# Designing a minibinder against an Emticicia LytTR-type protein

The target is an HTH LytTR-type domain-containing protein from Emticicia, possibly just one domain of it.

Target sequence: MKQPKIIQKIPREKKIILMESDNNYTIIHLSDGKKLLSGYNLKFYEDRTDNQSFMRLNRSEMINKTFVKLINLDEFSLTLNNGRRVHISRRRMKAFQAWI

Starting binder: QNENEEERPVSLSEAQFNRLVRQLWPEYMQPGVVVRPKRVYRQGDSYFINIIVEAGGRTEEALAELPASEFFRIVNQ

The two are predicted to dock like this:
């Protein structure tokens, strides 16, 4: 599987926390708090990233398993290490539970 | 050995560059913020726009990737 070129440019010591959709663009959130912007949509990255590490949880957010801090199952959400809360869509809940 | 494709510099007019910034980083289109190109280049089917942002005595860099179709849509507006 060939990684997208912008991902290849990320320094080895930095990791992707999540990718989010913004008006059909994708914002890539890095572990140091910085962001990269892409004109490729979130599906492009979903199809080209490792399914063991990344899962799309709703229409606009795909998260990295390593950065899950807390699972708020009672609220159908999770909290990432950067403090961001991410909703887990109803249709993806079964897959999420098997994946996490 | 190298799976990366050659990076080919791209020259843009001021108007073309400004259209890219307006589309990609509208938050920088404010008084007191200066945006300059650091490097604009094509690699494979993608265009990379690397900018320098100066505001309030601070300097930052930002990077965006666009598919060729979106790049030309913006610069040809």
């Amino acid at each position: 599987m060939k990684q997208p070129k912008i991902i290849q440019k990320i320094p080895r010591e930095k990791k992707i926390i999540l990718m989010e959709s913004d008006n059909n663009y994708t914002i890539i959130h890095l572990s140091d708090g910085k962001k990269l912007l892409s004109g490729y949509n979130l599906k492009f990255y979903e199809d080209r990233t490792d399914n063991q590490s990344f899962m799309r949880l709703n229409r606009s957010e795909m998260i990295n398993k390593t950065f899950v801090k807390l699972i708020n199952l009672d609220e159908f959400s999770l909290t990432l290490n950067n403090g961001r809360r991410v909703h887990i869509s109803r249709r993806r809940m079964k897959a999420f539970q098997a994946w996490i | 050995q190298n799976e990366n494709e050659e990076e080919r510099p791209v020259s843009l007019s001021e108007a073309q560059f400004n259209r890219l910034v307006r589309q990609l980083w509208p938050e920088y289109m404010q008084p007191g913020v200066v945006v300059r190109p650091k490097r604009v280049y094509r690699q494979g089917d993608s265009y990379f726009i690397n900018i320098i942002v100066e505001a309030g005595g601070r300097t930052e860099e930002a990077l965006a990737e666009l598919p060729a179709s979106e790049f030309f849509r913006i610069v040809n507006q």

Every structure here, and every reported rise, fall or lack of change in binding, is a computational estimate rather than a measurement.

## The binder's terminal regions

The first design has valine in place of Glu7, a loop residue that forms a salt bridge with target Lys9. The predicted effect on binding is detrimental, and the starting binder stays. No reliable pose emerges, but valine cannot pair with lysine, so the lost charge is a likely cause.

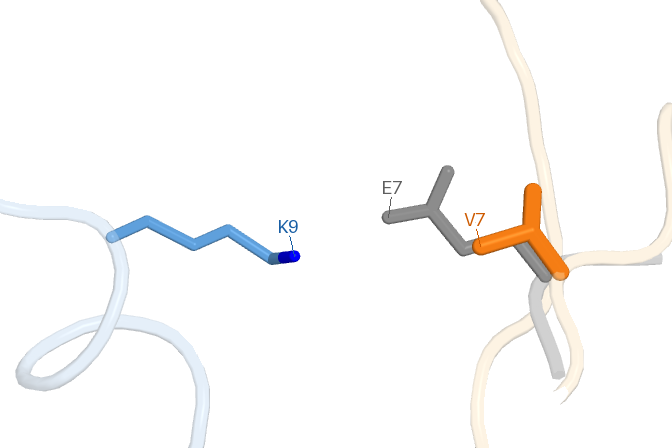
Valine in place of binder Glu7 near target Lys9, with the old side chain gray, the new one orange and target residues blue. The close-ups each come from a single predicted structure, whose polar contacts are dashed; only those that persist from model to model count as bonds in the text.

Next come asparagine in place of Gln1 and leucine in place of Phe72, in the second helix. Neither original residue holds a steady contact with the target. Together, the substitutions give a greatly improved predicted affinity, and both are carried forward. The new residues also lack steady contacts, so the interface does not explain the gain, and neither can be credited alone.

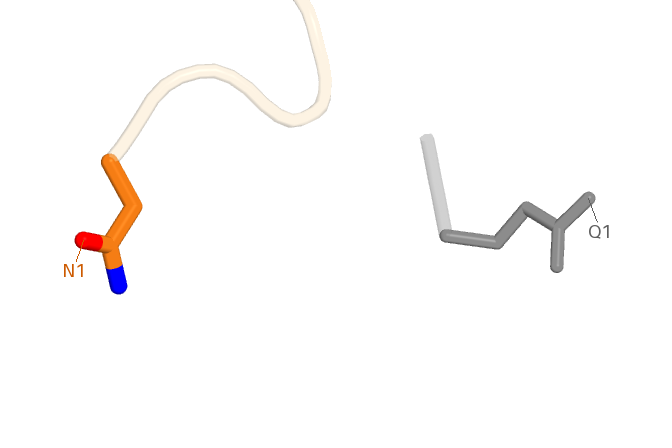
Asparagine in place of binder Gln1, with the old binder laid onto the new pose and no target residue close enough to draw.

## The third strand and its surroundings

Valine goes in place of Ala64, which lies against target Leu37 from the binder's third strand. With it, the binder is predicted to underperform the best design so far, so alanine stays. Valine still meets Leu37, and its branched side chain may be too bulky for this close approach.

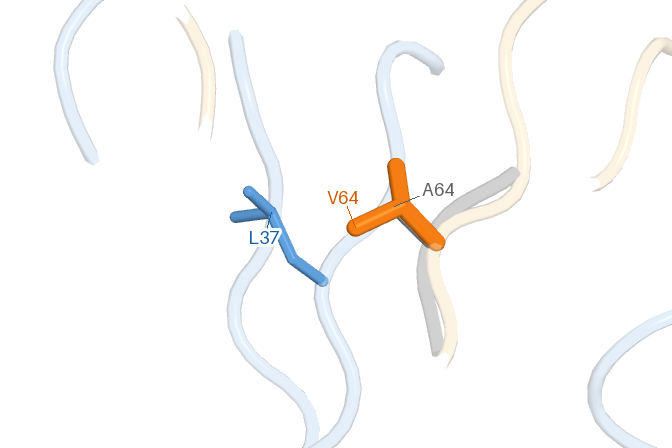
Valine in place of binder Ala64, beside target Leu37.

Another design puts glutamine in place of Ala55, a second-strand residue with no lasting target contact. The computed effect is neutral, and the substitution is not kept. Gln55 also stays clear of the target. Elsewhere, binder Gln23 gains a hydrogen bond to target Tyr25, without evident benefit.

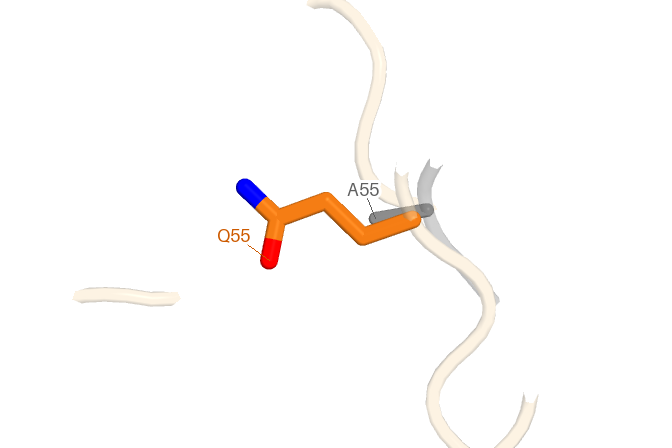
Glutamine in place of binder Ala55, with no target residue close enough to draw.

Back on the third strand, methionine is tried in place of Leu66, which rests on target Tyr25. Predicted affinity is severely compromised, and leucine stays. Methionine only grazes target Tyr25, Gly39 and Tyr40, and binder Glu70 stops packing on Tyr25. Binder Gln23 gains a hydrogen bond and packing with Tyr25, and binder Trp25 meets target Leu37, but these do not compensate. Leucine's shape may seat this region better than a long, flexible chain.

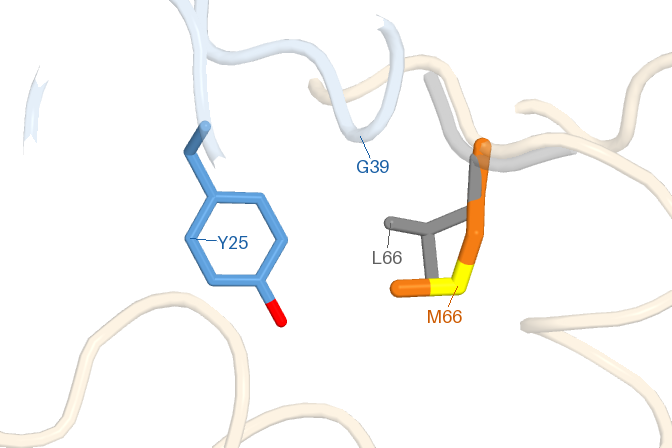
Methionine in place of binder Leu66, with target Tyr25 and Gly39.

The next design has glutamine in place of Glu65. This glutamate lies against target Ile6 and Tyr40, hydrogen-bonds to target Tyr45, and pairs its backbone with target Leu37 and Gly39. The modelled binder falls far short of the best design so far and is set aside. Glutamine keeps the packing and backbone pairing but loses the Tyr45 bond, suggesting that the charged carboxylate is the better partner for that hydroxyl. Binder Glu70 again stops packing on target Tyr25, while binder Gln23 bonds to it.

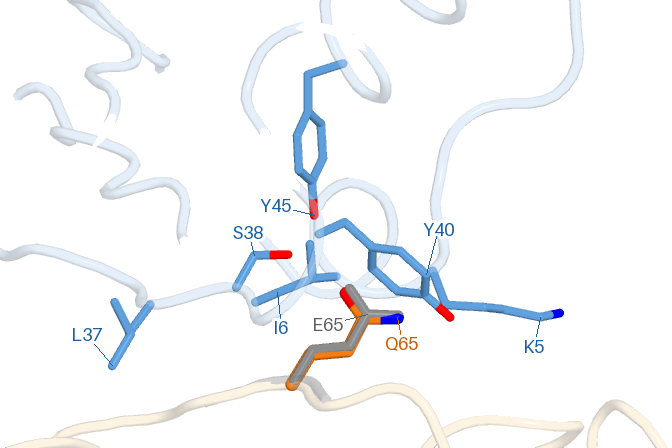
Glutamine in place of binder Glu65, among target Lys5, Ile6, Leu37, Ser38, Tyr40 and Tyr45.

In a nearby loop, glutamate goes in place of Asp45, which just brushes target Tyr40. The effect on predicted binding is neutral, and aspartate is retained. The longer acid makes the same faint contact, so the extra reach seems to find nothing useful.

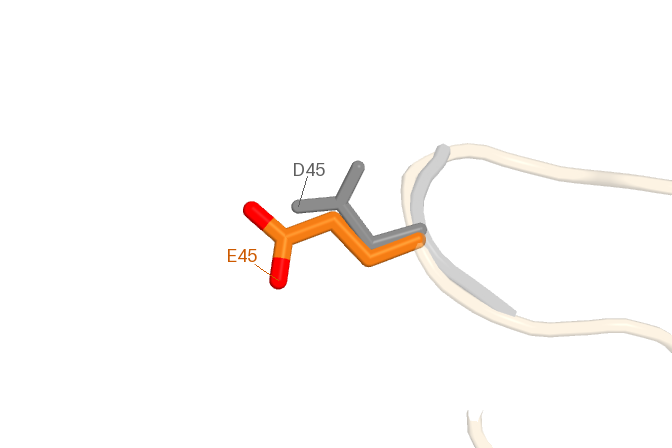
Glutamate in place of binder Asp45, with no target residue close enough to draw.

Arginine is then tried in place of Leu63, which nestles against target Leu36 and makes a backbone hydrogen bond with target Leu37. Computed affinity is badly compromised, and leucine stays. The variant has no dependable pose. A long, charged side chain probably suits this hydrophobic contact poorly and may unsettle the strand pairing.

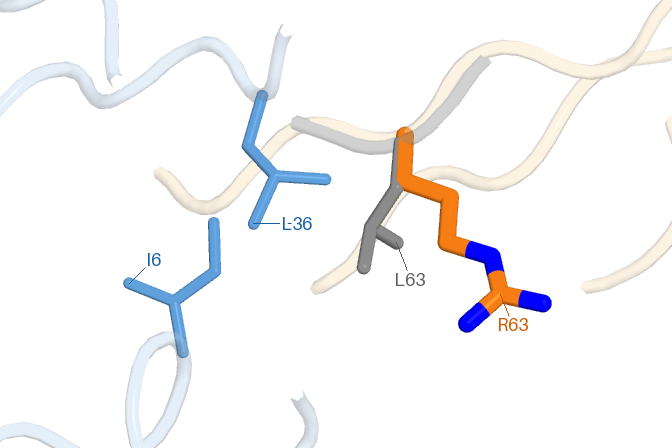
Arginine in place of binder Leu63, with the variant laid onto the earlier design's pose near target Ile6 and Leu36.

In the second helix, glutamine goes in place of Glu70, which both hydrogen-bonds to and leans on target Tyr25. The binder is now predicted to outperform the best design so far by a wide margin, and Gln70 is carried forward. It settles against target Gly39 and hydrogen-bonds to its backbone, while binder Gln23 bonds to Tyr25. An amide can donate a hydrogen bond to a backbone carbonyl, as a carboxylate cannot, which may explain the gain. The Gln23 bond alone is an unlikely cause, since it also appears in designs that do not improve.

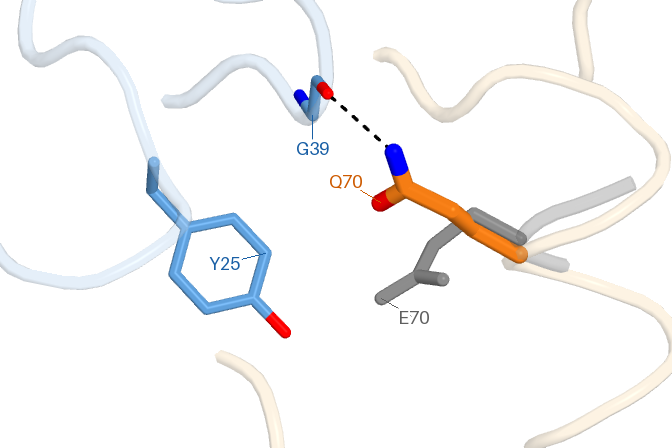
Glutamine in place of binder Glu70, with target Tyr25 and Gly39.

The following design has isoleucine in place of Leu66, which by now only skims target Tyr25, Gly39 and Tyr40. The predicted effect is detrimental, so leucine again stays. Isoleucine lightly touches Tyr25 and Gly39. So small a contact change explains little, but together with the methionine result it suggests that leucine's shape matters, perhaps for the binder's own packing.

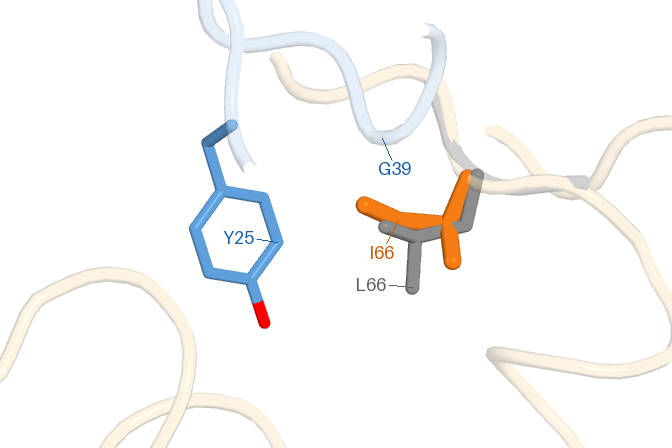
Isoleucine in place of binder Leu66, with target Tyr25 and Gly39.

## Around the target's lysines

Phenylalanine is introduced in place of Glu5, a loop residue that forms a salt bridge with target Lys2. Modelled affinity is heavily compromised, and glutamate stays. The ring finds no steady contact, and a hydrophobic group may be ill suited to these charged surroundings.

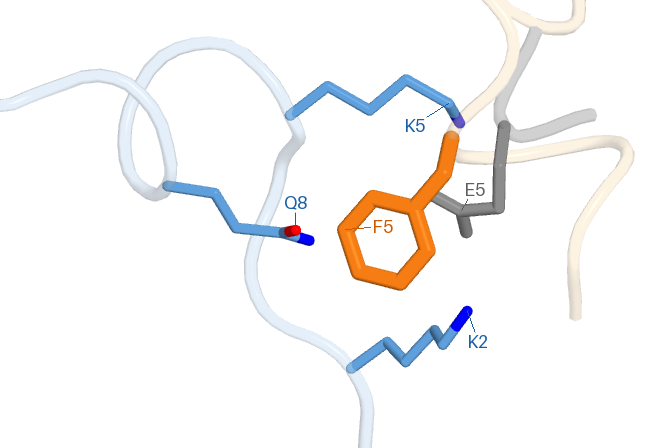
Phenylalanine in place of binder Glu5, with target Lys2, Lys5 and Gln8.

The next design combines glutamine in place of Glu5, the partner of target Lys2, with leucine in place of Pro67, which sits against target Gly39 and Tyr40. It is predicted to perform far below the best design so far, and neither substitution is kept. The model yields no trustworthy pose. Losing the charge, losing proline's compact ring, or both could be responsible.

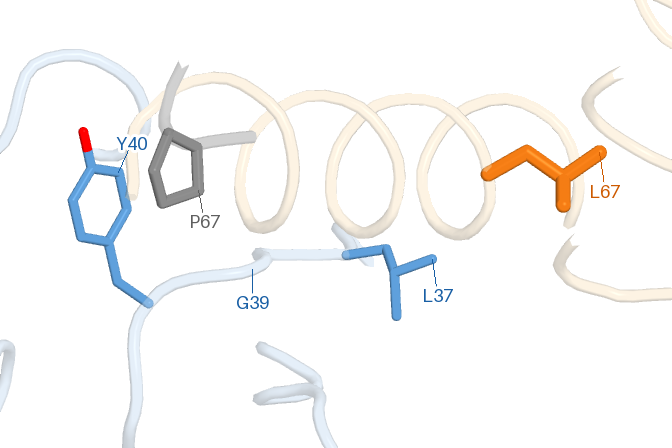
Leucine in place of binder Pro67, with the variant laid onto the earlier design's pose near target Leu37, Gly39 and Tyr40.

Leucine in place of Pro67 is also paired with phenylalanine in place of Gln43, a first-strand residue that lies along target Lys5 and hydrogen-bonds to target Lys9. The computed effect is strongly detrimental, the pose is again uncertain, and both are dropped. The shared leucine is a natural suspect, but it is never tested alone, and phenylalanine may fit poorly between the lysines.

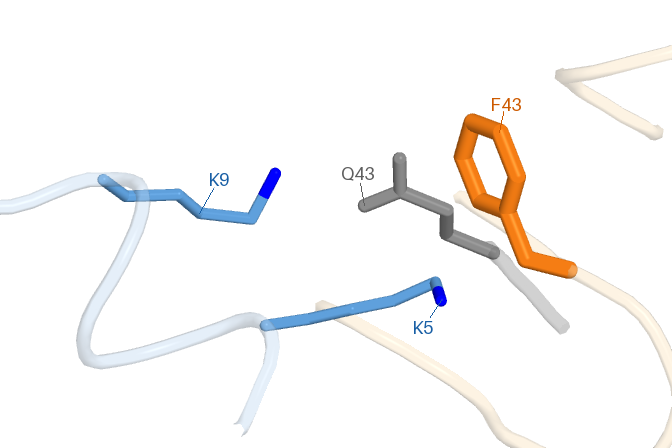
Phenylalanine in place of binder Gln43, with the variant laid onto the earlier design's pose near target Lys5 and Lys9.

Another design has proline in place of Gln43 and aspartate in place of Asn4, which grazes target Lys5. Predicted affinity is conserved, and the pair is not adopted. Asp4 still grazes Lys5, while Pro43 packs on it but has no bond to Lys9. Binder Tyr41 loses its hydrogen bond and packing with Lys9, binder Glu5 loses its salt bridge, and binder Glu65 gains a bond to the backbone of target Ile6. The lost contacts appear dispensable or offset, so the missing salt bridge may not fully explain the Phe5 result.

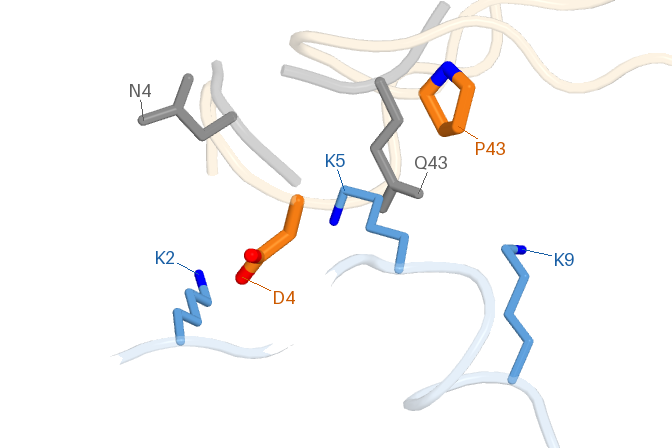
Proline in place of binder Gln43 and aspartate in place of binder Asn4, with target Lys2, Lys5 and Lys9.

Aspartate is then tried alone in place of Gln43, facing the same lysines. In the prediction, the binder matches the best design so far, and glutamine stays. Asp43 packs on target Lys5 and forms salt bridges with Lys5 and Lys9, but binder Glu5 loses its bridge to target Lys2, and binder Tyr41 its bond to Lys9. The new charge pairs may simply replace the old interactions.

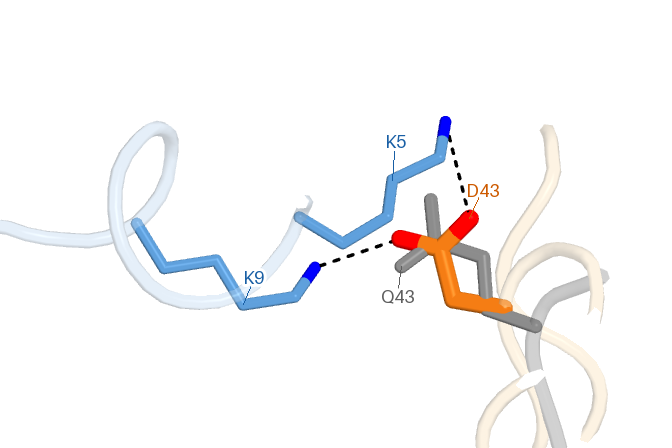
Aspartate in place of binder Gln43, with target Lys5 and Lys9.

## The first helix and outlying positions

In the first helix, arginine goes in place of Asn18, which has no persistent target contact. The predicted effect on binding is favorable, and Arg18 is carried forward. It makes no steady contact either, so any benefit is presumably indirect, perhaps because arginine suits a helix better than asparagine does.

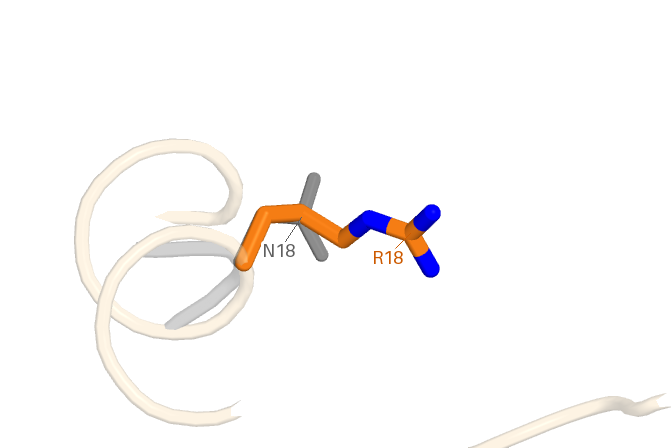
Arginine in place of binder Asn18, with no target residue close enough to draw.

Further along that helix comes tryptophan in place of Gln23, which hydrogen-bonds to target Tyr25. Expected affinity is sharply compromised, and glutamine stays. Tryptophan rests on target Asn24 instead, and binder Trp25 reaches target Leu37. Meanwhile, binder Leu24 comes off Tyr25, and binder Gln70 loses its hold on target Gly39. The large ring probably pushes this side of the interface out of position.

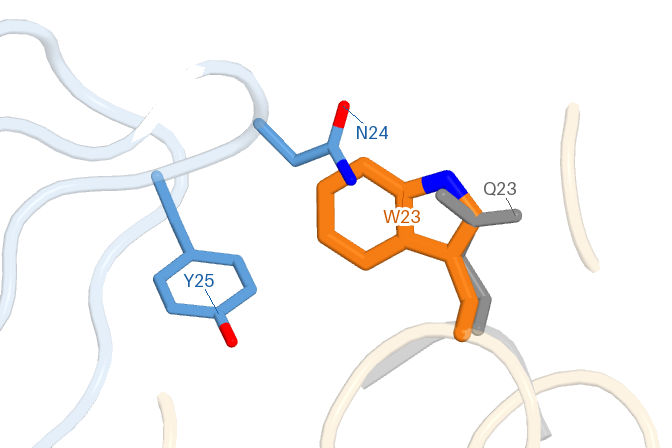
Tryptophan in place of binder Gln23, with target Asn24 and Tyr25.

A further design has glutamate in place of Asn4 and leucine in place of Ile52, in the second strand. Neither original residue has a steady target contact at this stage. The binder is predicted to match the best design so far, and neither substitution is kept. Glu4 only brushes target Lys5 and Leu52 has no lasting contact, consistent with little change.

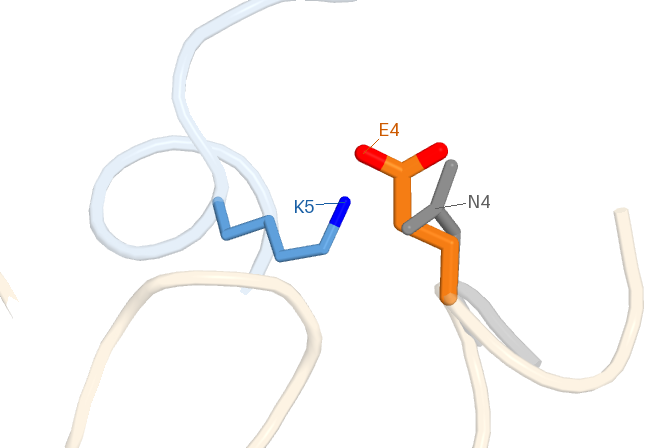
Glutamate in place of binder Asn4, with target Lys5.

## What the target wants from a binder

The best design overall carries Asn1, Arg18, Gln70 and Leu72. It is predicted to bind far better than the starting binder, with a confidently modelled interface.

Final binder: NNENEEERPVSLSEAQFRRLVRQLWPEYMQPGVVVRPKRVYRQGDSYFINIIVEAGGRTEEALAELPASQFLRIVNQ

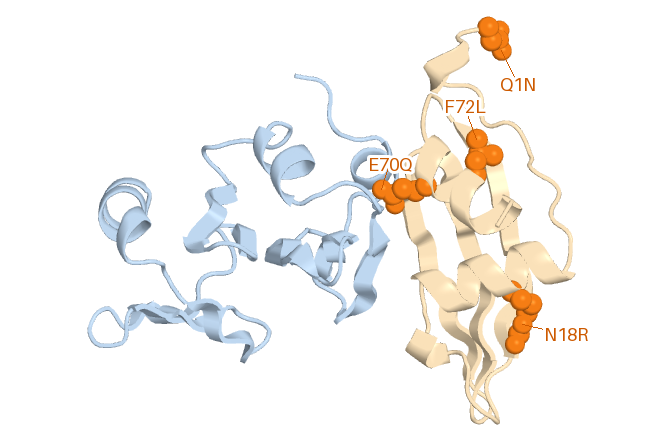
The final complex, with the target pale blue, the binder pale orange and the side chains that differ from the start as orange spheres.

The predictions favor a binder strand whose backbone pairs with target Leu37 and Gly39. Along it, they prefer hydrophobic leucine at 63 against target Leu36, small alanine at 64, glutamate at 65 and leucine at 66. Pro67, against target Gly39 and Tyr40, is safest kept. Beside the strand, they favor a neutral amide at 70 for the Gly39 backbone, and glutamine at 23 for target Tyr25. Binder Leu24, Ser46 and Phe48 also support the interface, though none is varied.

Near the target's lysines, the models favor keeping binder Glu5 and Glu7, with Tyr41 meeting target Lys9, although the Glu5 salt bridge comes and goes. Position 43 tolerates aspartate, but its extra salt bridges bring no predicted gain. Positions without steady contacts can matter too, as Arg18 and the Asn1 and Leu72 pair suggest.

The predictions argue against hydrophobic replacements for Glu5 or Glu7, a positive charge at 63, added bulk at 23 or 64, and even conservative substitutions at 65 and 66.